Designing a nanobody against HypA

The target is the archaeal hydrogenase maturation nickel metallochaperone HypA: MAYRVPTDEILVASIAAAIRDMEMIGSQRQFTDLVRDELHHIDPKYGITEERVRRVAINAGLVRVDVKTRDTGEILDITMCPVCSSRLKQIRGETIYRKVATIAKECPICSFSMRATRLVPVRYTFYNAYPRRPISKRDEQRTL

The starting nanobody, numbered sequentially along its chain: EVQLVESGGGLVQAGGSLRLSCVASGITSDLIAAAWYRQPPGNERDWVATIIGNYIKYADSVKGRFTVSRDNAKNTLYLQMNSLEPEDTATYYCWDYLKNIWGQGTLVTVSS

Folding the sequences together gives this model.
Amino acid sequence: MAYRVPTDEILVASIAAAIRDMEMIGSQRQFTDLVRDELHHIDPKYGITEERVRRVAINAGLVRVDVKTRDTGEILDITMCPVCSSRLKQIRGETIYRKVATIAKECPICSFSMRATRLVPVRYTFYNAYPRRPISKRDEQRTL
Amino acid sequence: EVQLVESGGGLVQAGGSLRLSCVASGITSDLIAAAWYRQPPGNERDWVATIIGNYIKYADSVKGRFTVSRDNAKNTLYLQMNSLEPEDTATYYCWDYLKNIWGQGTLVTVSS
Repeated sequence: MAYRVPTDEILVASIAAAIRDMEMIGSQRQFTDLVRDELHHIDPKYGITEERVRRVAINAGLVRVDVKTRDTGEILDITMCPVCSSRLKQIRGETIYRKVATIAKECPICSFSMRATRLVPVRYTFYNAYPRRPISKRDEQRTL
Repeated sequence: EVQLVESGGGLVQAGGSLRLSCVASGITSDLIAAAWYRQPPGNERDWVATIIGNYIKYADSVKGRFTVSRDNAKNTLYLQMNSLEPEDTATYYCWDYLKNIWGQGTLVTVSS
């Protein structure tokens, strides 16, 4: 079956529709399935990836994300945020040997951050940014 | 139930400015995914601008002159219209994408 790629406008509208009655979605698979169902109401040939749904939803400000991570032990060598694909900013500071070096990398968009070793995402939880009730500070807590 | 009420229309001279408001009433805030349309006298409704969360898009005819914004605490959508031209004369409508609800409209008349 040939797949059609939705525009960002169609996708953003479908994400808004998919989450309008939801306060949180506990997995990336569930989120993507809900968005795909909305897209299929428009055109059953639409295809969509988990990465694109996540990226567009975060950048449009429709969700906030809590990310559970695993420490790989690898020395930090990435330039792009693994959650939203924005360019990471280097945070410089003093090492234990009193040298100035990069001590962390942070995403300016979704607040994902790394220290001297690489963290990788293992689980996403999405919170509706416009819920019917206010999101508590506990719901906003990130996992690094 | 949700109702949309536009306001802020009126008569303005060419080159002037107006700010339109669209207030959503009811127990839920549904202006997260909304748009502005306009209907010139004797013509079809034309799309003006869309706002969905932080995603904003304008029709080419109004880009750079009109600005859409939202105040979530007031359930209010705004359309700031600058450098108005006689061709901007129309009834302006607010539309809620998610509920497919239109407001009653507010008339803007731009005189020469």

All structures and binding effects described here were computed, and none was measured.

1. Relative to the starting design, our first baseline, Thr28Glu/Thr50Asn/Lys57Arg was predicted to make the nanobody a far poorer binder. In CDR2, Lys57 had formed a salt bridge with target Glu9, while Thr50 had no consistent partner; Thr28 in CDR1 only grazed target Arg132. The variant had no reliable binding pose, so no one substitution could be blamed, and it was discarded.

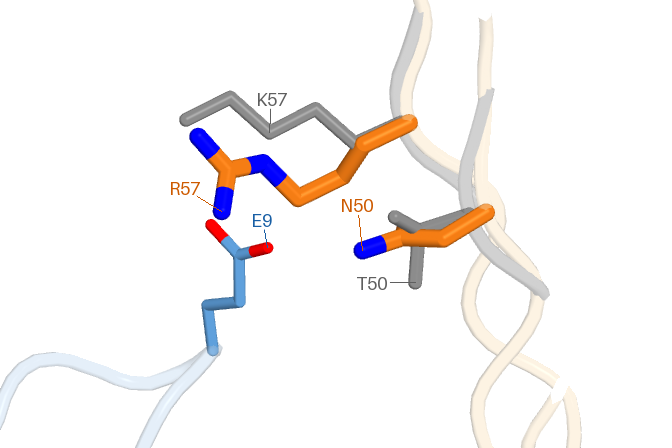
Lys57Arg and Thr50Asn near target Glu9, with the variant laid onto the earlier pose, old side chains in gray, new ones in orange and target residues in blue. Each close-up shows one of several predicted models, with close polar atoms joined by dashes; the text follows the consensus of the predictions, so the two can differ.

2. Introduced into the baseline, Ile52Val/Leu98Ser produced a predicted loss in binding. Position 52 in CDR2 kept its contact with target Val12 and traded Ala13 for Leu62. In CDR3, Leu98 had rested against target Ala17 and Arg20, with a backbone hydrogen bond to the latter, whereas the small, polar serine hardly reached Arg20. That lost packing was the likelier cause, and neither substitution was kept.

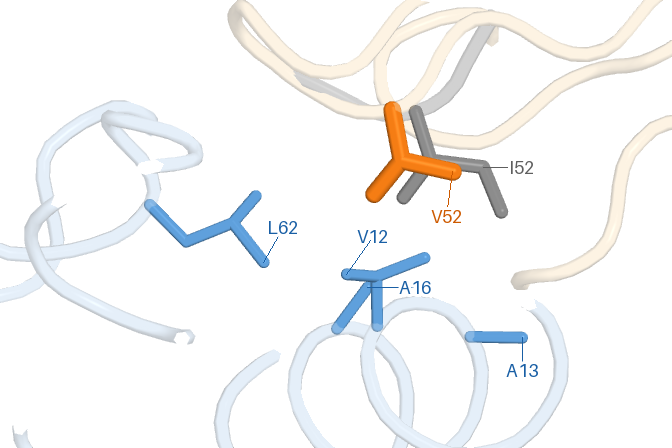
Ile52Val with target Val12, Ala13, Ala16 and Leu62.

3. The Gly53Ile variant was predicted to bind better. Lacking a side chain, this CDR2 glycine had only skimmed target Ala60, Leu62 and Tyr130. Isoleucine packed against Ala16, Leu62 and Tyr130, probably helping by covering a hydrophobic patch. The pose shifted: binder Ile32 moved from target Tyr130 to Ala17, binder Ala33 met target Ala13, and binder Asn54 exchanged its packing and backbone hydrogen bond at target Ala60 for a side-chain bond to that backbone. This became the baseline.

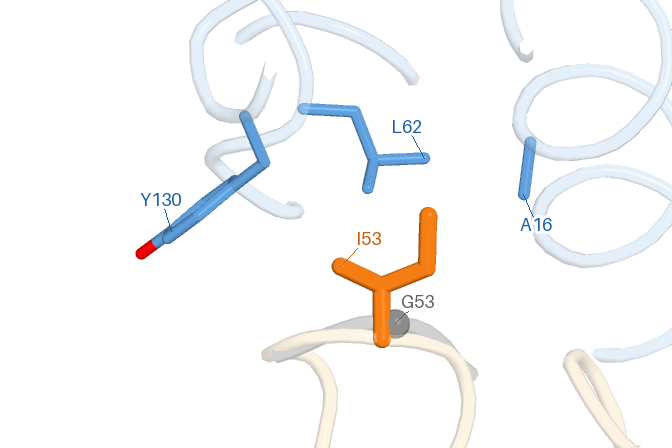
Gly53Ile with target Ala16, Leu62 and Tyr130, the old binder laid onto the new pose.

4. The Tyr55Trp/Asn100Arg change seemed to help predicted binding. Tryptophan in CDR2 preserved the tyrosine's packing on target Glu9, Val12 and Ala60, though not its hydrogen bond to Glu9. In CDR3, arginine reached target Ile42, where asparagine had made no lasting contact. Binder Asn54 lost its bond to target Ala60. Either the broader ring or the longer reach could have accounted for the gain, and both were carried forward.

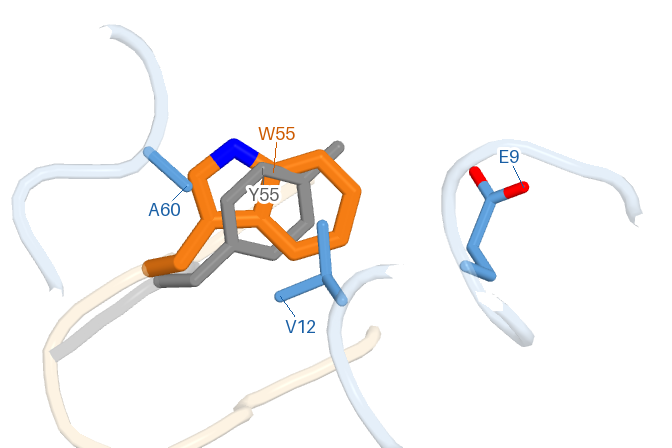
Tyr55Trp with target Glu9, Val12 and Ala60.

5. Compared with this new baseline, Ile32Asn/Ile52Leu/Trp55His made for a much poorer binder in the predictions. Ile32 in CDR1 had touched target Ala16, Ile52 had covered Glu9, Val12 and Ala13, and Trp55 had lain over Glu9, Val12 and Ala60. No dependable pose emerged. Making two of these side chains more polar while reshaping the third may have disrupted too much packing, and the baseline stood.

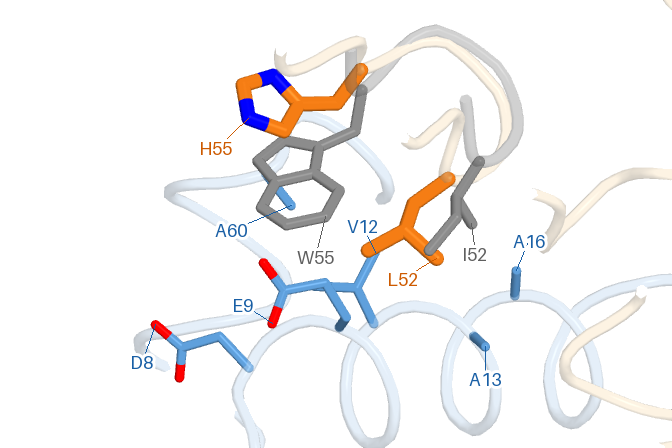
Ile52Leu and Trp55His, laid onto the earlier pose, with target Asp8, Glu9, Val12, Ala13, Ala16 and Ala60.

6. Adding Ile32Val/Asn54Leu/Trp55Phe to the baseline produced a large computed loss in binding. Valine and phenylalanine offered less surface than the residues that had contacted target Ala16 and Val12. Leucine, meanwhile, could not supply the side-chain hydrogen bond that Asn54 in CDR2 now made to target Tyr130. The variant could not be placed with confidence, leaving these effects unresolved, and it was dropped.

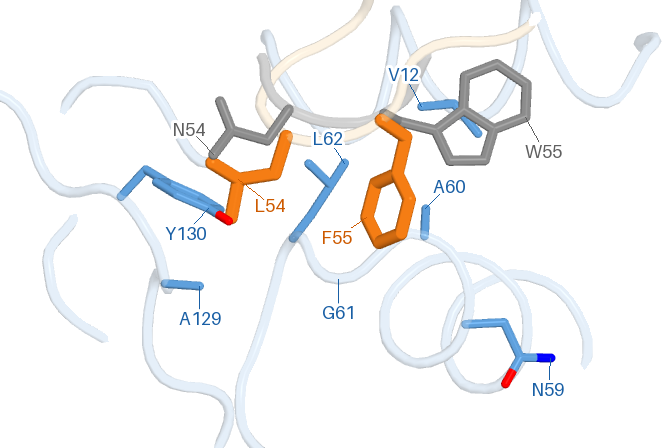
Trp55Phe and Asn54Leu, laid onto the earlier pose, with target residues including Val12, Ala60 and Tyr130.

7. The Leu98Phe variant was expected to bind worse. Leucine had sat against target Ala13 and Ala17, while the ring lay on Ala16, Ala17 and Arg20 in a shifted pose. Framework Trp47 gained contact with target Glu9, but binder Ile32 and Ile53 both left target Ala16, and binder Ala33 left target Ala13. The bulkier side chain apparently displaced its neighbors from the helix, so leucine stayed.

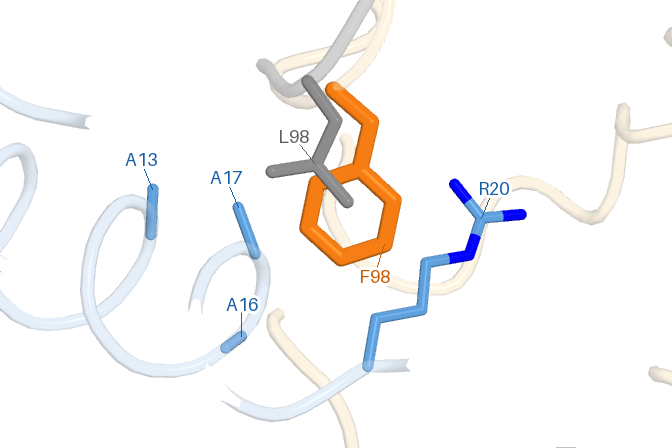
Leu98Phe with target Ala13, Ala16, Ala17 and Arg20, the old binder laid onto the new pose.

8. The Tyr97Phe change seemed to hurt modelled binding. This CDR3 tyrosine had packed on target Glu9 and Ala13, and phenylalanine held only Ala13. The two differ by just a hydroxyl, which suggested that the polar tip helped the ring sit beside the glutamate, although no hydrogen bond was seen. Tyrosine was retained.

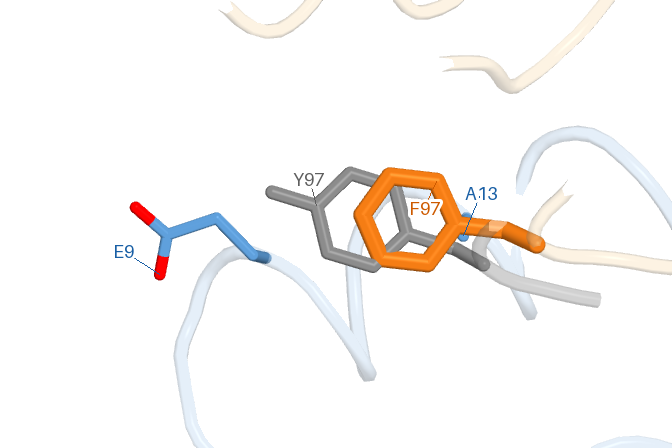
Tyr97Phe with target Glu9 and Ala13.

9. Against the baseline, Asp30Gln/Ile32Thr/Ile53Met was predicted to give a far poorer binder. Asp30 in CDR1 had formed salt bridges with target Arg20 and Arg132, whereas neutral glutamine found no stable partner. Threonine scarcely touched target Ala16. Methionine kept the isoleucine's contacts and added target Ile19 as the pose moved, but this presumably could not offset the lost charge pairing and packing. The set was rejected.

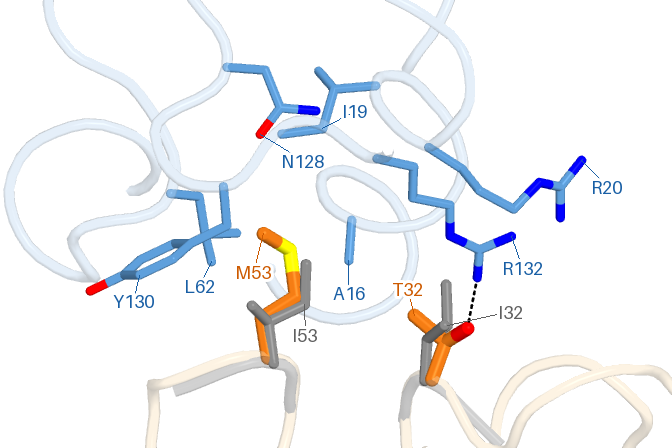
Ile53Met and Ile32Thr with target residues including Ala16, Ile19, Arg20 and Tyr130.

10. Introduced alone, Leu98Val produced a large drop in predicted binding. Leucine's fit against target Ala13 and Ala17 gave way to a complex with no trustworthy pose. Valine is also hydrophobic, but it is shorter and branches next to the backbone, so reach and shape probably mattered here. The baseline kept its leucine.

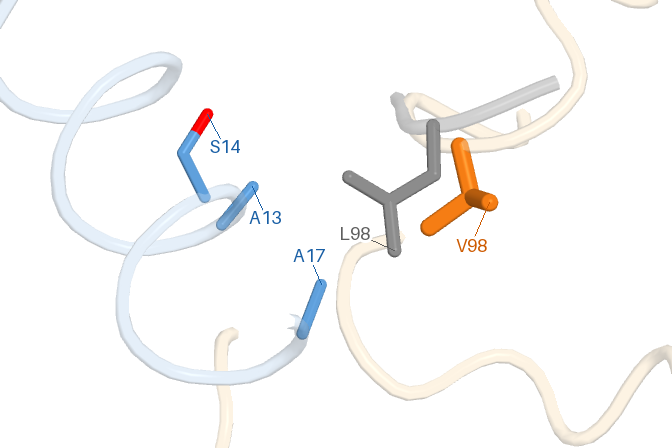
Leu98Val, laid onto the earlier pose, with target Ala13, Ser14 and Ala17.

11. The Thr50Val/Ile53Trp/Arg100Tyr variant was computed to bind much worse. Each new side chain gained contact with the target: Val50 settled onto Glu9, Trp53 added Ile19 and Asn128, and Tyr100 added His41. Elsewhere, however, binder Ile32, Tyr97 and Leu98 lost their respective contacts with target Ala16, Glu9 and Ala13. The extra bulk may have propped the nanobody away from the helix, and none of the three was kept.

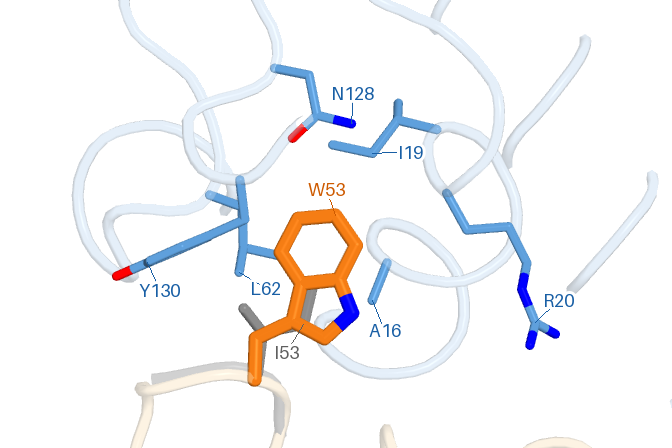
Ile53Trp with target Ala16, Ile19, Arg20, Leu62, Asn128 and Tyr130.

12. The Leu98Gln change seemed to hurt badly in the predictions. Glutamine made a hydrogen bond to target Arg20 but gave up the packing on Ala13 and Ala17. Binder Ile32 also came off target Ala16, and binder Arg100 off target Ile42. An exposed hydrogen bond was apparently a poor trade for a snug nonpolar fit, and leucine remained.

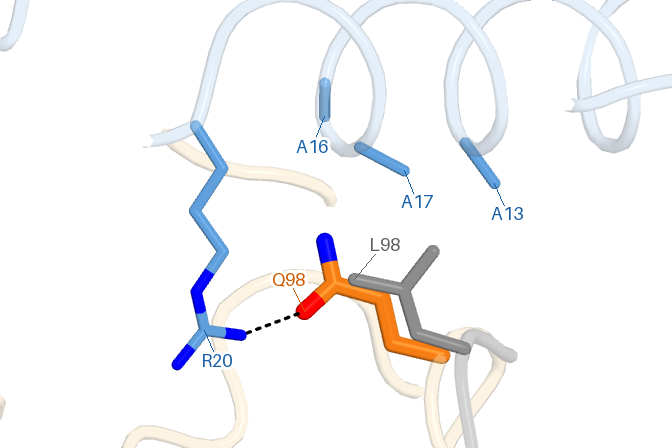
Leu98Gln with target Ala13, Ala16, Ala17 and Arg20, the old binder laid onto the new pose.

13. Relative to the baseline, Ile32Tyr/Trp55Tyr/Lys57Ser made the nanobody a much poorer predicted binder, with no credible pose. Lys57 had no steady contact in this baseline, and tyrosine had been tolerated at position 55 earlier. Suspicion therefore fell on the large, polar-tipped Tyr32 replacing an isoleucine against target Ala16, though the contacts could not settle it. The variant was set aside.

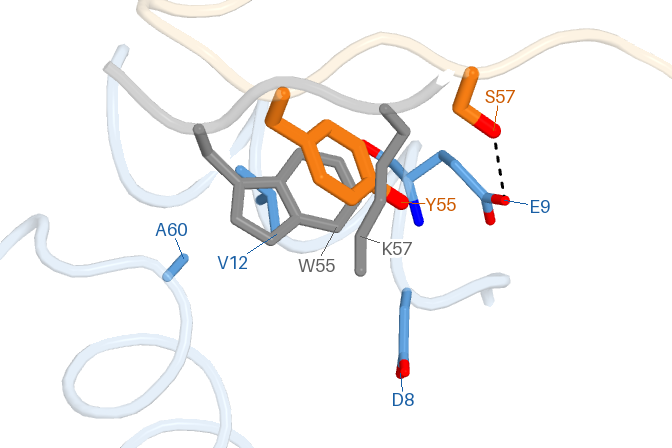
Trp55Tyr and Lys57Ser with target Asp8, Glu9, Val12 and Ala60.

14. Placed in the baseline, Tyr97Ser produced a loss in computed binding. Serine made no sustained contact where tyrosine had spanned target Glu9 and Ala13. Together with the phenylalanine result, this suggested that neither a hydroxyl nor a ring sufficed alone, so tyrosine stayed.

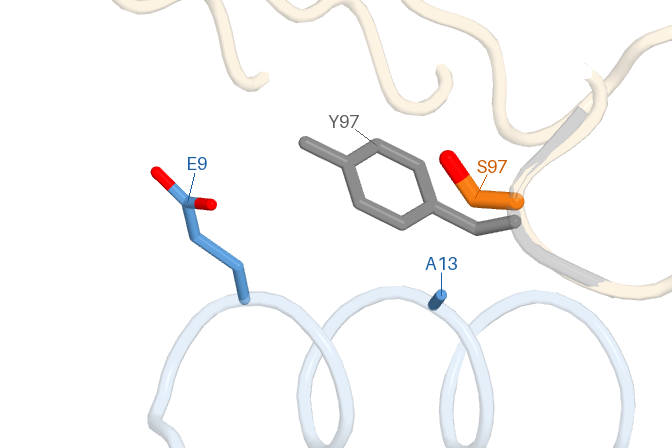
Tyr97Ser with target Glu9 and Ala13.

15. The Thr50Lys/Asn54Ile variant was predicted to bind far worse and yielded no convincing pose. Thr50 had only brushed target Glu9, while Asn54 had both packed against and hydrogen-bonded to target Tyr130. Lysine might have paired with the glutamate, but its length may have been hard to accommodate, and isoleucine had no polar group for the tyrosine. Neither was adopted.

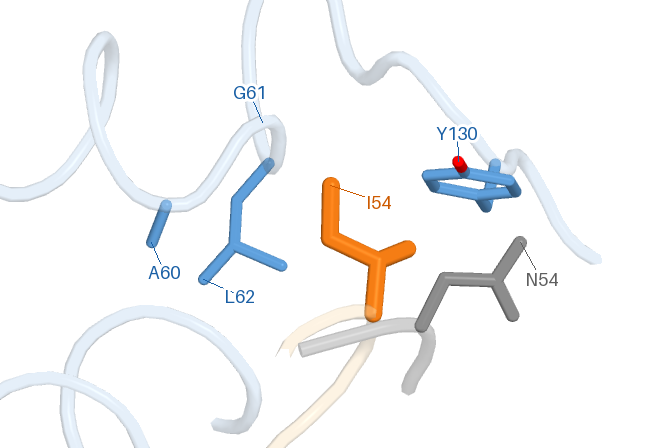
Asn54Ile, laid onto the earlier pose, with target Ala60, Gly61, Leu62 and Tyr130.

16. The Ile52Leu/Asn54Thr change seemed to do serious harm to modelled binding, again leaving the pose uncertain. Leucine moved the branch point of a side chain fitted against target Glu9, Val12 and Ala13, and threonine shortened the polar reach toward Tyr130. Both positions had figured in earlier losses, but never alone, so the cause stayed open. The baseline was unchanged.

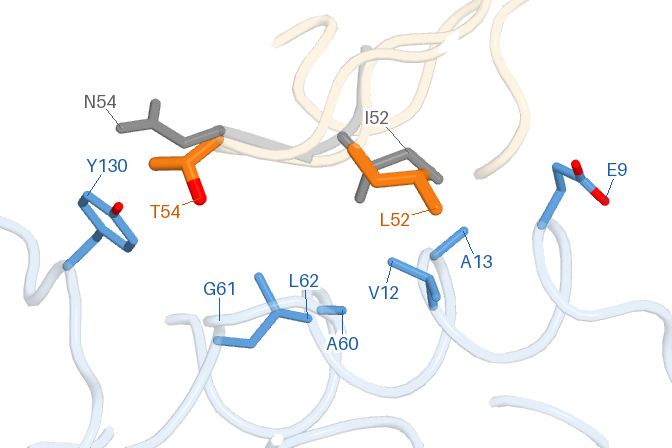
Ile52Leu and Asn54Thr, laid onto the earlier pose, with target residues including Val12, Ala13 and Tyr130.

17. Compared with the baseline, Ile32Phe/Ile52Val/Ile53Gly was predicted to make a better binder. Phe32 covered target Ala16, Leu62 and Tyr130, the patch Ile53 had occupied, while Gly53 only grazed Tyr130. Val52 kept target Val12 and Ala13 and swapped Glu9 for Leu62. As the pose shifted, binder Trp47 and Thr50 packed on target Glu9, and binder Trp55 reached target Asp8. Binder Ala33, Asn54 and Tyr97 lost packing on target Ala13, Tyr130 and Glu9, respectively. Glycine plausibly made room for the ring, and all three substitutions entered the baseline together.

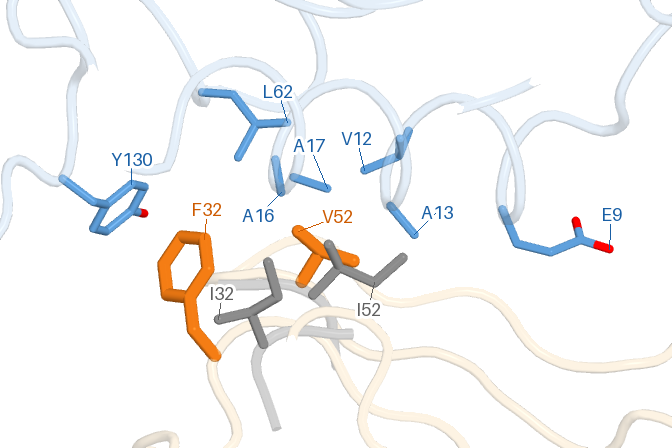
Ile52Val and Ile32Phe with target residues including Val12, Ala13, Ala16, Leu62 and Tyr130.

18. Introduced into that baseline, Arg100Glu produced essentially no net change in predicted binding. Arginine had formed a salt bridge with target Glu38 and leaned on His41, whereas glutamate hydrogen-bonded to His41 in a shifted pose. Tolerance of a charge reversal suggested that the salt bridge was dispensable. Arginine was kept.

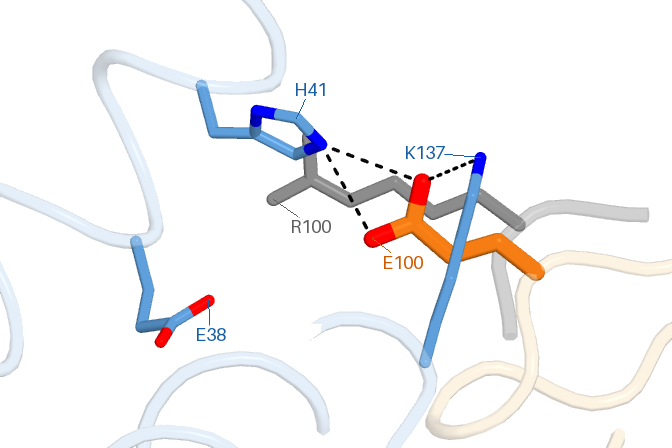
Arg100Glu with target Glu38, His41 and Lys137.

The best design came from trial 17 and carried Ile32Phe/Ile52Val/Tyr55Trp/Asn100Arg. It had a confidently modelled interface and was predicted to bind far better than the start.

Its sequence: EVQLVESGGGLVQAGGSLRLSCVASGITSDLFAAAWYRQPPGNERDWVATIVGNWIKYADSVKGRFTVSRDNAKNTLYLQMNSLEPEDTATYYCWDYLKRIWGQGTLVTVSS

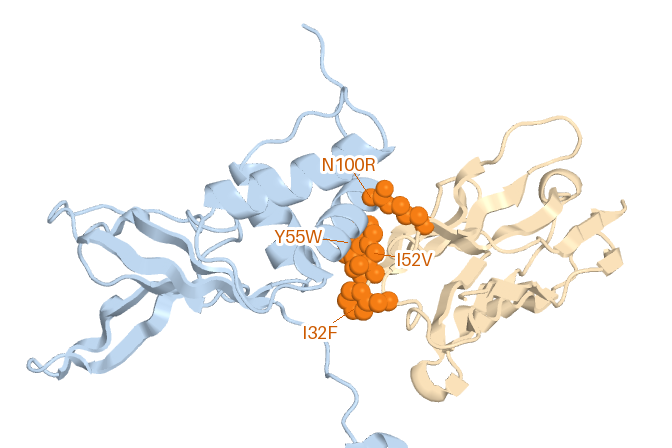
The final complex, with the target in pale blue, the binder in pale orange and side chains that differ from the start as orange spheres.

For this target, the predictions favor well-fitted hydrophobic cover over the helix face bearing Val12, Ala13, Ala16 and Ala17, extending to loop residues Leu62 and Tyr130. The binder can fill the Ala16, Leu62 and Tyr130 patch with Ile53 or, in the preferred combination, with Phe32 alongside Val52 and Gly53. Leucine is favored at binder position 98, where larger, shorter and polar replacements all fared worse, and tyrosine at 97.

Around that core, the predictions favor a broad aromatic at binder position 55 over target Val12 and Ala60, and Asn54 as a hydrogen-bond partner for target Tyr130, although neither was tested alone. Binder Trp47, Thr50 and Lys57 meet target Glu9, the lysine through a salt bridge. Position 100 accepts either charge, and binder Lys99, close to the like charge of target Arg132, remains untested. The predictions argue against trading nonpolar packing for polar groups, and against added bulk that gains contacts of its own while pulling its neighbors off the helix.